# Fitting a helical minibinder to TerB

An aspartate sits at the end of a strip of mostly nonpolar residues on the tellurite resistance protein TerB from Rhizobium sp. RU36D. Our 66-residue minibinder approaches it from two sides: helix 1 lies along the strip and offers it a tyrosine, while helix 2 offers an arginine and runs past the neighboring loops.

The target sequence: MLAIVRDEAAILASVSRSDGIMKPVETSAMLDYLLWRIERHGIYPTDDEAENIRRYLERLRPGPDAIDRAVRNLGNLDHRTLARMFGACVAVMDADGVRRREERNLINSLAVELTGVSLF

The starting binder: SLQDLLMFLEIVEGYIENAMFRLKRLAENGEFEQFRKMAKAFEERIEEFRVVAQEYYEEYIEELNQ

Predicted structure:
């Protein structure tokens, strides 16, 4: 089930860590999105499986190669799926109510690259 | 362009869906402080997105008038 969302998880983790430590509230928001994505593939994680995904996100530190791979693979997705992912990136950024310039800049740079539009 | 406006609005729709799902989860779990913070961020984000959408719309209208 992680293979389904590997590239999206890498992007979300990169956004969340862009200004430092991934906060628990950001991890929870990322998990909510990834579980939604997995369920749309007809897979319904148990509570234990969801917790394993949470631990995976907490340890995830994507390097430049993982990010480059994720961007290439996501470029093959339909634009509706990409839109949902970028919507999730912004929702993760907004999760704790604190505005972060580094996350905003990274999300915007990726959105321009993958969708052609600026968000901010 | 119309394509840019429509793509931007798809992303806004995705944001709304994710934010609403998150707010419902926070309410169900009784996480009131986090709910208030997320709700305030949502309000501010929607206003910012409204401004950006207006800019894309005006750009598209200008293209049509050329």
């Amino acid at each position: 089930m992680l293979a389904i969302v590997r590239d999206e998880a890498a992007i979300l983790a990169s956004v969340s860590r862009s200004d430092g430590i991934m906060k628990p509230v950001e991890t929870s928001a990322m998990l909510d999105y990834l579980l939604w994505r997995i369920e749309r593939h007809g897979i319904y994680p148990t509570d234990d499986e969801a917790e394993n995904i949470r631990r995976y996100l907490e340890r995830l530190r994507p390097g430049p190669d993982a990010i480059d791979r994720a961007v290439r693979n996501l470029g093959n997705l339909d634009h509706r799926t990409l839109a949902r992912m970028f919507g999730a990136c912004v929702a993760v950024m907004d999760a704790d109510g604190v505005r972060r310039r580094e996350e905003r800049n990274l999300i915007n740079s990726l959105a321009v690259e993958l969708t052609g539009v600026s968000l901010f | 362009s119309l394509q840019d406006l429509l793509m931007f609005l798809e992303i806004v729709e995705g944001y709304i869906e994710n934010a609403m799902f998150r707010l419902k989860r926070l309410a169900e779990n009784g996480e009131f402080e986090q709910f208030r913070k997320m709700a305030k961020a949502f309000e501010e984000r929607i206003e910012e997105f409204r401004v950006v959408a207006q800019e894309y719309y005006e750009e598209y209208i200008e293209e049509l008038n050329q």

Every structure and binding effect here is computed, and none has been measured. Each variant is built on the current lead, the best design up to that point, and compared with it.

## Along helix 1

If I11E, E13V and E48M were the only differences from the starting binder, would binding remain the same? No, it is predicted to fall sharply. Binder Ile11 originally nestles against target Ala83, Phe86 and Leu119, Glu13 grazes target Arg84, and Glu48 pairs with target Arg99. The variant cannot be placed reliably, so its contacts are unknown. Burying a charge at position 11 is a plausible cause, though it is not isolated here.

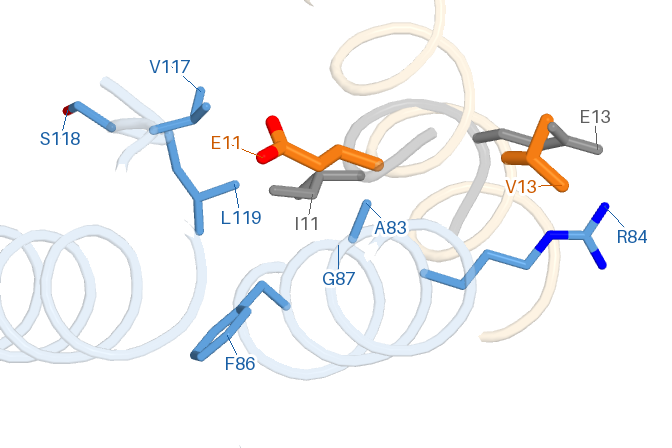
I11E and E13V near target Ala83, Arg84, Phe86 and Leu119, with old side chains in gray, new ones in orange and target residues in blue. Throughout, dashed lines are the polar contacts of just the one model drawn; the description keeps to bonds found in a majority of the models.

Is F21K likely to make the binder stickier? Yes, the prediction is stickier, and this becomes the current lead. Binder Phe21 rested against target Asp32, whereas the lysine only brushes Asp32 and Trp36. A positive, water-friendly side chain probably suits this acidic neighbor better than an aromatic ring, even without a salt bridge.

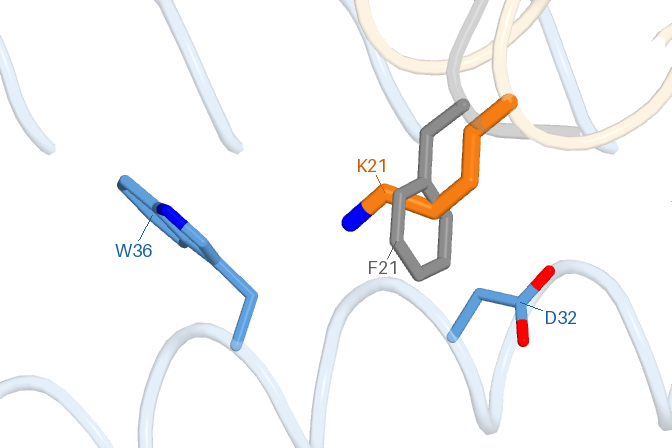
F21K beside target Asp32 and Trp36.

Is M7F something I'd regret ordering? Probably, as predicted binding gets worse. Both side chains lie against target His79, Ala83, Thr115 and Val117, while binder Phe8 takes over from Asp4 in touching Val117. The contacts don't clearly explain the loss, although flexible methionine may fit better than a rigid ring. Met7 stays.

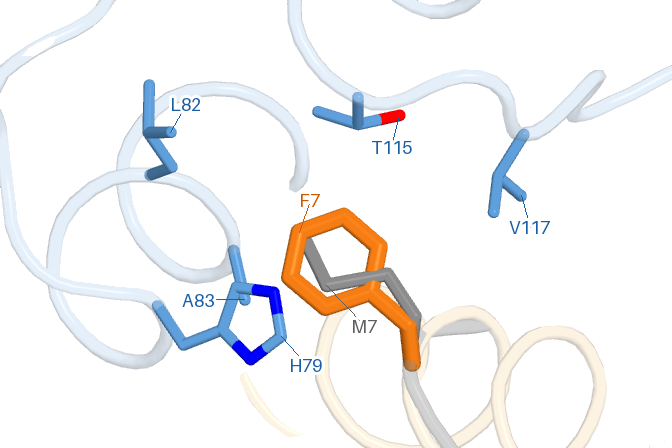
M7F among target His79, Ala83, Thr115 and Val117.

## Helix 2 and the target's tail

True or false: with F49D, the binder no longer binds as well as the current lead? True, it is predicted to bind far less well. Binder Phe49 covers target Val90 and Phe120, while the aspartate finds no lasting partner, and several contacts elsewhere shift. A short, charged side chain is presumably a poor cover for this greasy patch, and Phe49 is kept.

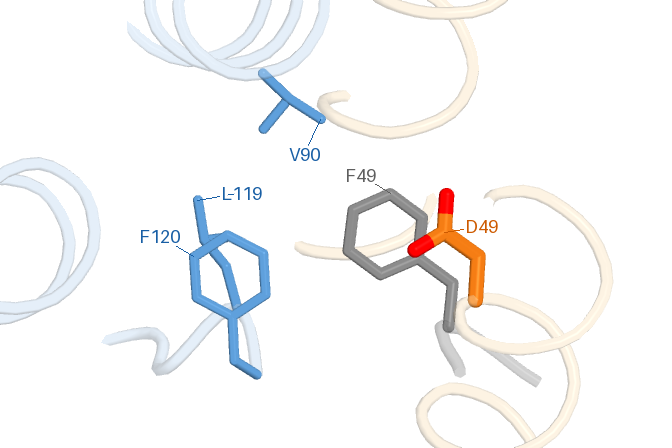
F49D near target Val90, Leu119 and Phe120.

If E48W, V52H and Y56S were made, would binding suffer? Yes, it is expected to, so the lead stands. Binder position 48 trades a salt bridge with target Arg99 for contact with Phe120. Position 52 leaves that same ring and only skims target Ser118, and position 56 loses its hydrogen bond to the Ser118 backbone. Any of these changes could contribute.

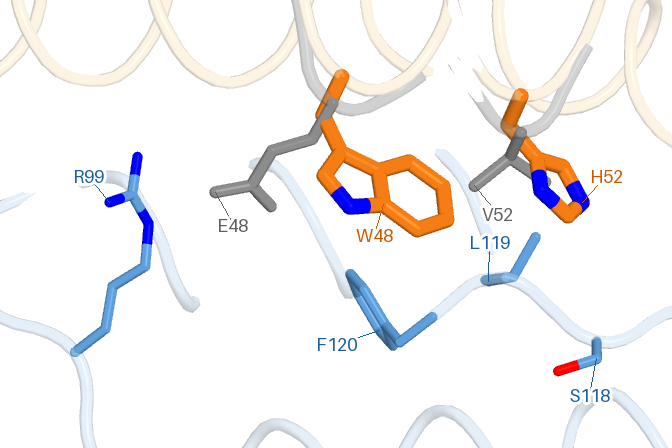
E48W and V52H with target Arg99, Ser118, Leu119 and Phe120.

Is there any binding benefit from E10L, R45T and V52T? Yes, a predicted benefit, and all three join the lead. Binder Arg45 formed a salt bridge with target Asp94, the aspartate at the end of the strip, but also sat near target Arg99 and Arg104. Threonine hydrogen-bonds to both Asp94 and Arg99, probably easing the repulsion.

Binder Thr52 swaps valine's contact with target Phe120 for a hydrogen bond to the Leu119 backbone. On helix 1, Leu10 gives up glutamate's salt bridge with target Arg80 and makes only light contact. The gain belongs to the group as a whole.

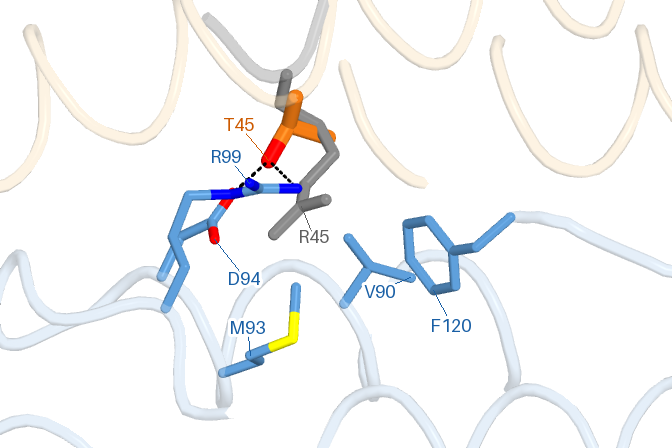
R45T beside target Val90, Asp94, Arg99 and Phe120.

## The edges of the interface

If D4E were the only difference, would binding remain the same? Yes, it is computed to be about the same. Near the start of helix 1, either acid leans on target Val117, so the extra length seems to add nothing. The lead is unchanged.

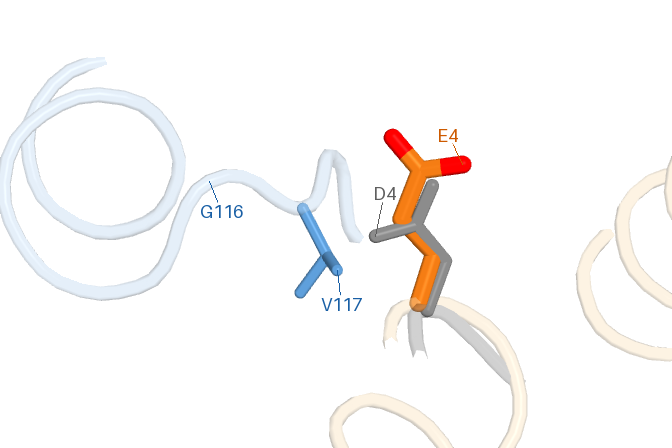
D4E next to target Gly116 and Val117.

Are D4N, E17I and N18A likely to make the binder stickier? Yes, predicted binding improves, and this variant takes the lead. Binder Asn4 still meets target Val117, and Ile17 stays against target Arg84 without glutamate's salt bridge. Where binder Asn18 pressed on target Ala88, alanine lightly touches Gly87, Ala88 and Ala91. A small nonpolar residue may suit that flat stretch, but its share of the gain is unknown.

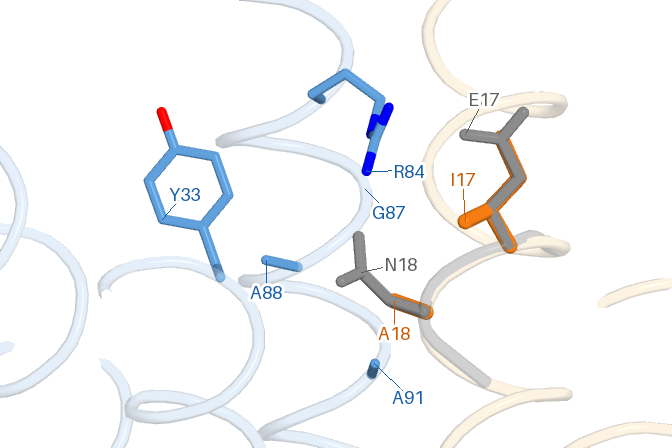
N18A and E17I with target Arg84, Gly87, Ala88 and Ala91.

Would I regret ordering E48D? Not really, since modelled binding hardly moves. The shorter acid on helix 2 keeps the salt bridge to target Arg99, loses the one to Arg104 and touches Phe120. Binder Glu44 also pairs with Arg99, which may compensate. The lead keeps Glu48.

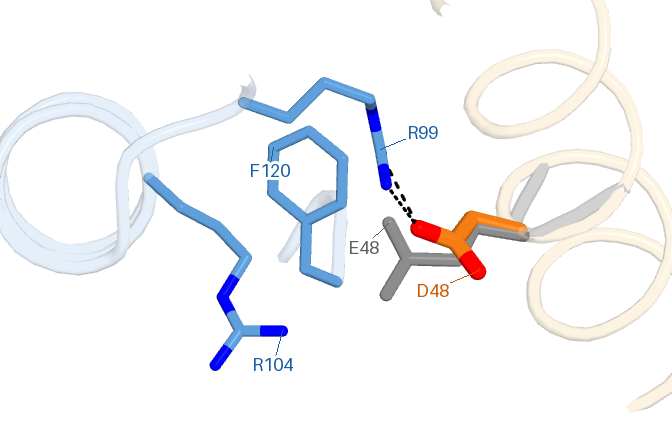
E48D near target Arg99, Arg104 and Phe120.

## The central strip and its neighbors

True or false: with Y15V, R22F and M38V, the binder falls short of the current lead? True, its predicted binding is weaker, and the variant is dropped. Binder Tyr15 spans target Gly87, Val90 and Ala91 and hydrogen-bonds to Asp94, but valine reaches only Gly87 and Val90. Binder Phe22 touches target Val25, Ala29 and Ala95 but loses arginine's salt bridge to Asp32, while position 38 stays against Ala95. The shorter reach at 15 is a reasonable suspect.

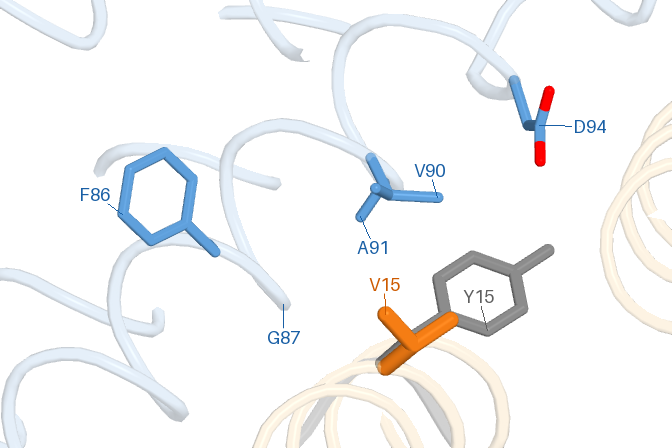
Y15V by target Gly87, Val90, Ala91 and Asp94.

Would binding suffer with I11E, T45R and Y56Q? Yes, the predicted loss is large, and none is kept. Binder Glu11 retains target Leu119 but lets go of Ala83 and Phe86. Binder Arg45 regains its salt bridge to target Asp94 along with its closeness to positive Arg99, and Gln56 loses tyrosine's hold on target Val117 and Ser118. Both variants containing I11E fare badly, suggesting that this nonpolar site resists charge, though neither tests it alone.

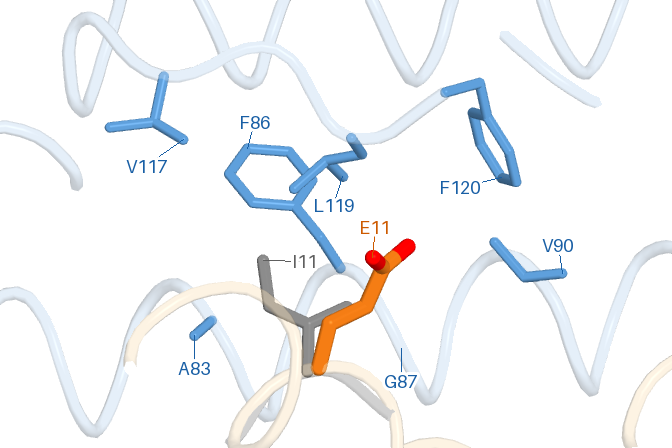
I11E among target Ala83, Phe86, Val117 and Leu119.

Is anything gained from G14A, R22V and F42R? No, together they are a major predicted liability, and the lead holds. In the lead, binder Gly14 lightly meets target Ala83, Arg84 and Gly87, Arg22 pairs with target Asp32, and Phe42 grazes target Asp94. No trustworthy arrangement emerges for the variant, so contacts cannot explain the result. A methyl at 14 might crowd the target helix, or a charge at 42 might unsettle the binder.

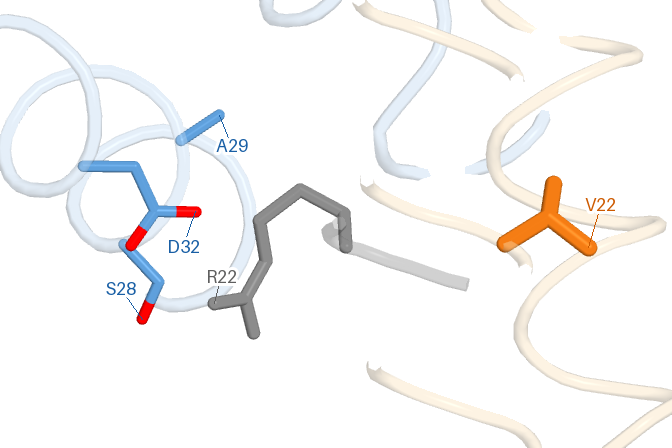
R22V, laid onto the earlier design's pose, with target Ser28, Ala29 and Asp32.

If Y15F, A18G and K37G were the only differences, would binding remain the same? No, it is predicted to drop steeply, so these are left behind. Binder Phe15 keeps tyrosine's neighbors but cannot hydrogen-bond to target Asp94. Binder Gly18 loses alanine's light touch on the strip, and position 37 still brushes target Gly97 but no longer Asp96. The missing hydroxyl may matter, and so may the new glycines, which tend to destabilize helices.

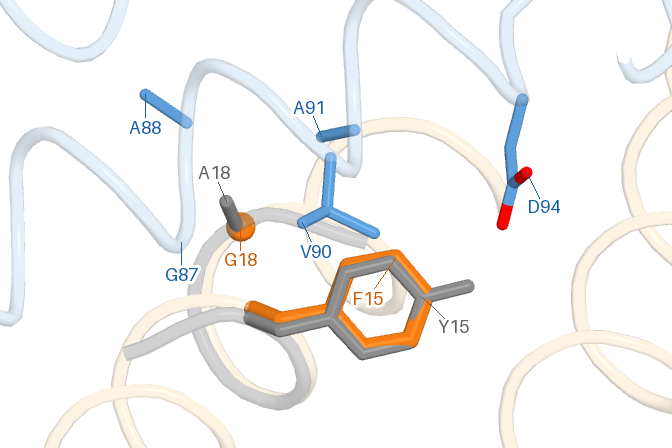
Y15F and A18G with target Gly87, Ala88, Ala91 and Asp94.

## The two ends of the interface

Is R22S likely to make the binder stickier? No, predicted binding is about unchanged, and Arg22 stays. The arginine lies on target Ser28 and Ala29 and pairs with Asp32, while serine just skims Ala29 and Asp32. Binder Arg25 and Leu26 pick up contacts with target Ser28 and Val25, perhaps making up the difference. Losing this salt bridge therefore seems unlikely to explain the earlier results with R22F and R22V.

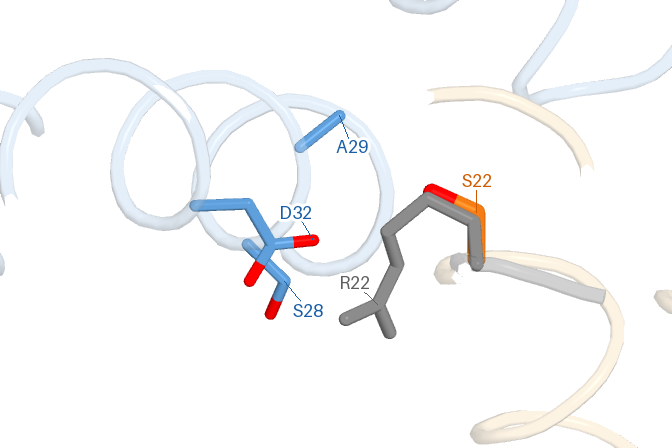
R22S beside target Ser28, Ala29 and Asp32.

Is Y56F an order I'd regret? Not really, as computed binding is much the same. The ring on helix 2 still rests on target Val117, and the lost hydrogen bond to the Ser118 backbone appears dispensable. Serine and glutamine, by contrast, kept no stable contact here. The lead retains Tyr56.

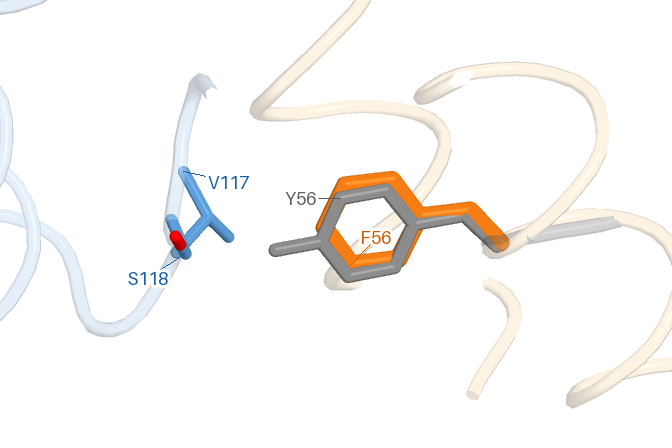
Y56F next to target Val117 and Ser118.

True or false: with Q34L, the binder binds less well than the current lead? False, it is predicted to bind about as well. Gln34 on helix 2 sits against target Val25 and hydrogen-bonds to the Ala95 backbone, whereas leucine only grazes Val25. These outlying contacts seem to add little, and the lead stays as it is.

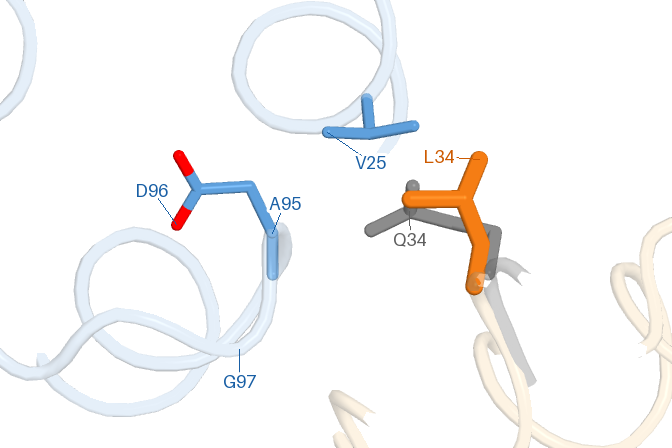
Q34L near target Val25, Ala95, Asp96 and Gly97.

## What TerB wants from a binder

The best design carries D4N, E10L, E17I, N18A, F21K, R45T and V52T. It is predicted to bind far better than the starting binder, with a confidently modelled interface.

Its sequence: SLQNLLMFLLIVEGYIIAAMKRLKRLAENGEFEQFRKMAKAFEETIEEFRVTAQEYYEEYIEELNQ

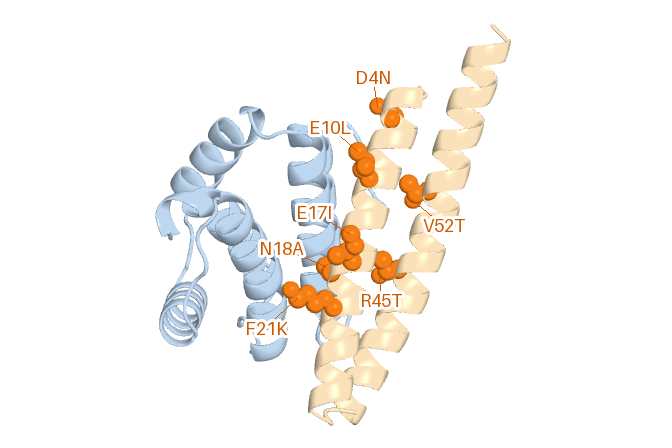
The final complex, with the target in pale blue, the binder in pale orange and side chains that differ from the start as orange spheres.

The predictions favor a nonpolar core: binder Met7 and Ile11 around target Ala83, Tyr15 stretching along the strip to target Asp94, and Phe49 over target Val90 and Phe120. Single replacements support methionine at 7 and phenylalanine at 49. The case for Ile11 and Tyr15, and for the small Gly14 and Ala18 facing the target helix, rests on grouped changes.

Around that core, the predictions favor lysine at binder position 21 near target Asp32, and accept either acid at 48 near target Arg99. Hydrogen-bonding threonines at 45 and 52 and nonpolar residues at 10 and 17 all belong to favorable combinations. Positions 4, 22, 34 and 56 each tolerate a single replacement, in some cases despite losing a polar bond.

They argue against a bulky ring at binder position 7 and an acid at 49. More tentatively, they also argue against an acid at 11, an arginine at 45 beside the target's own arginines, and extra glycines in the helices.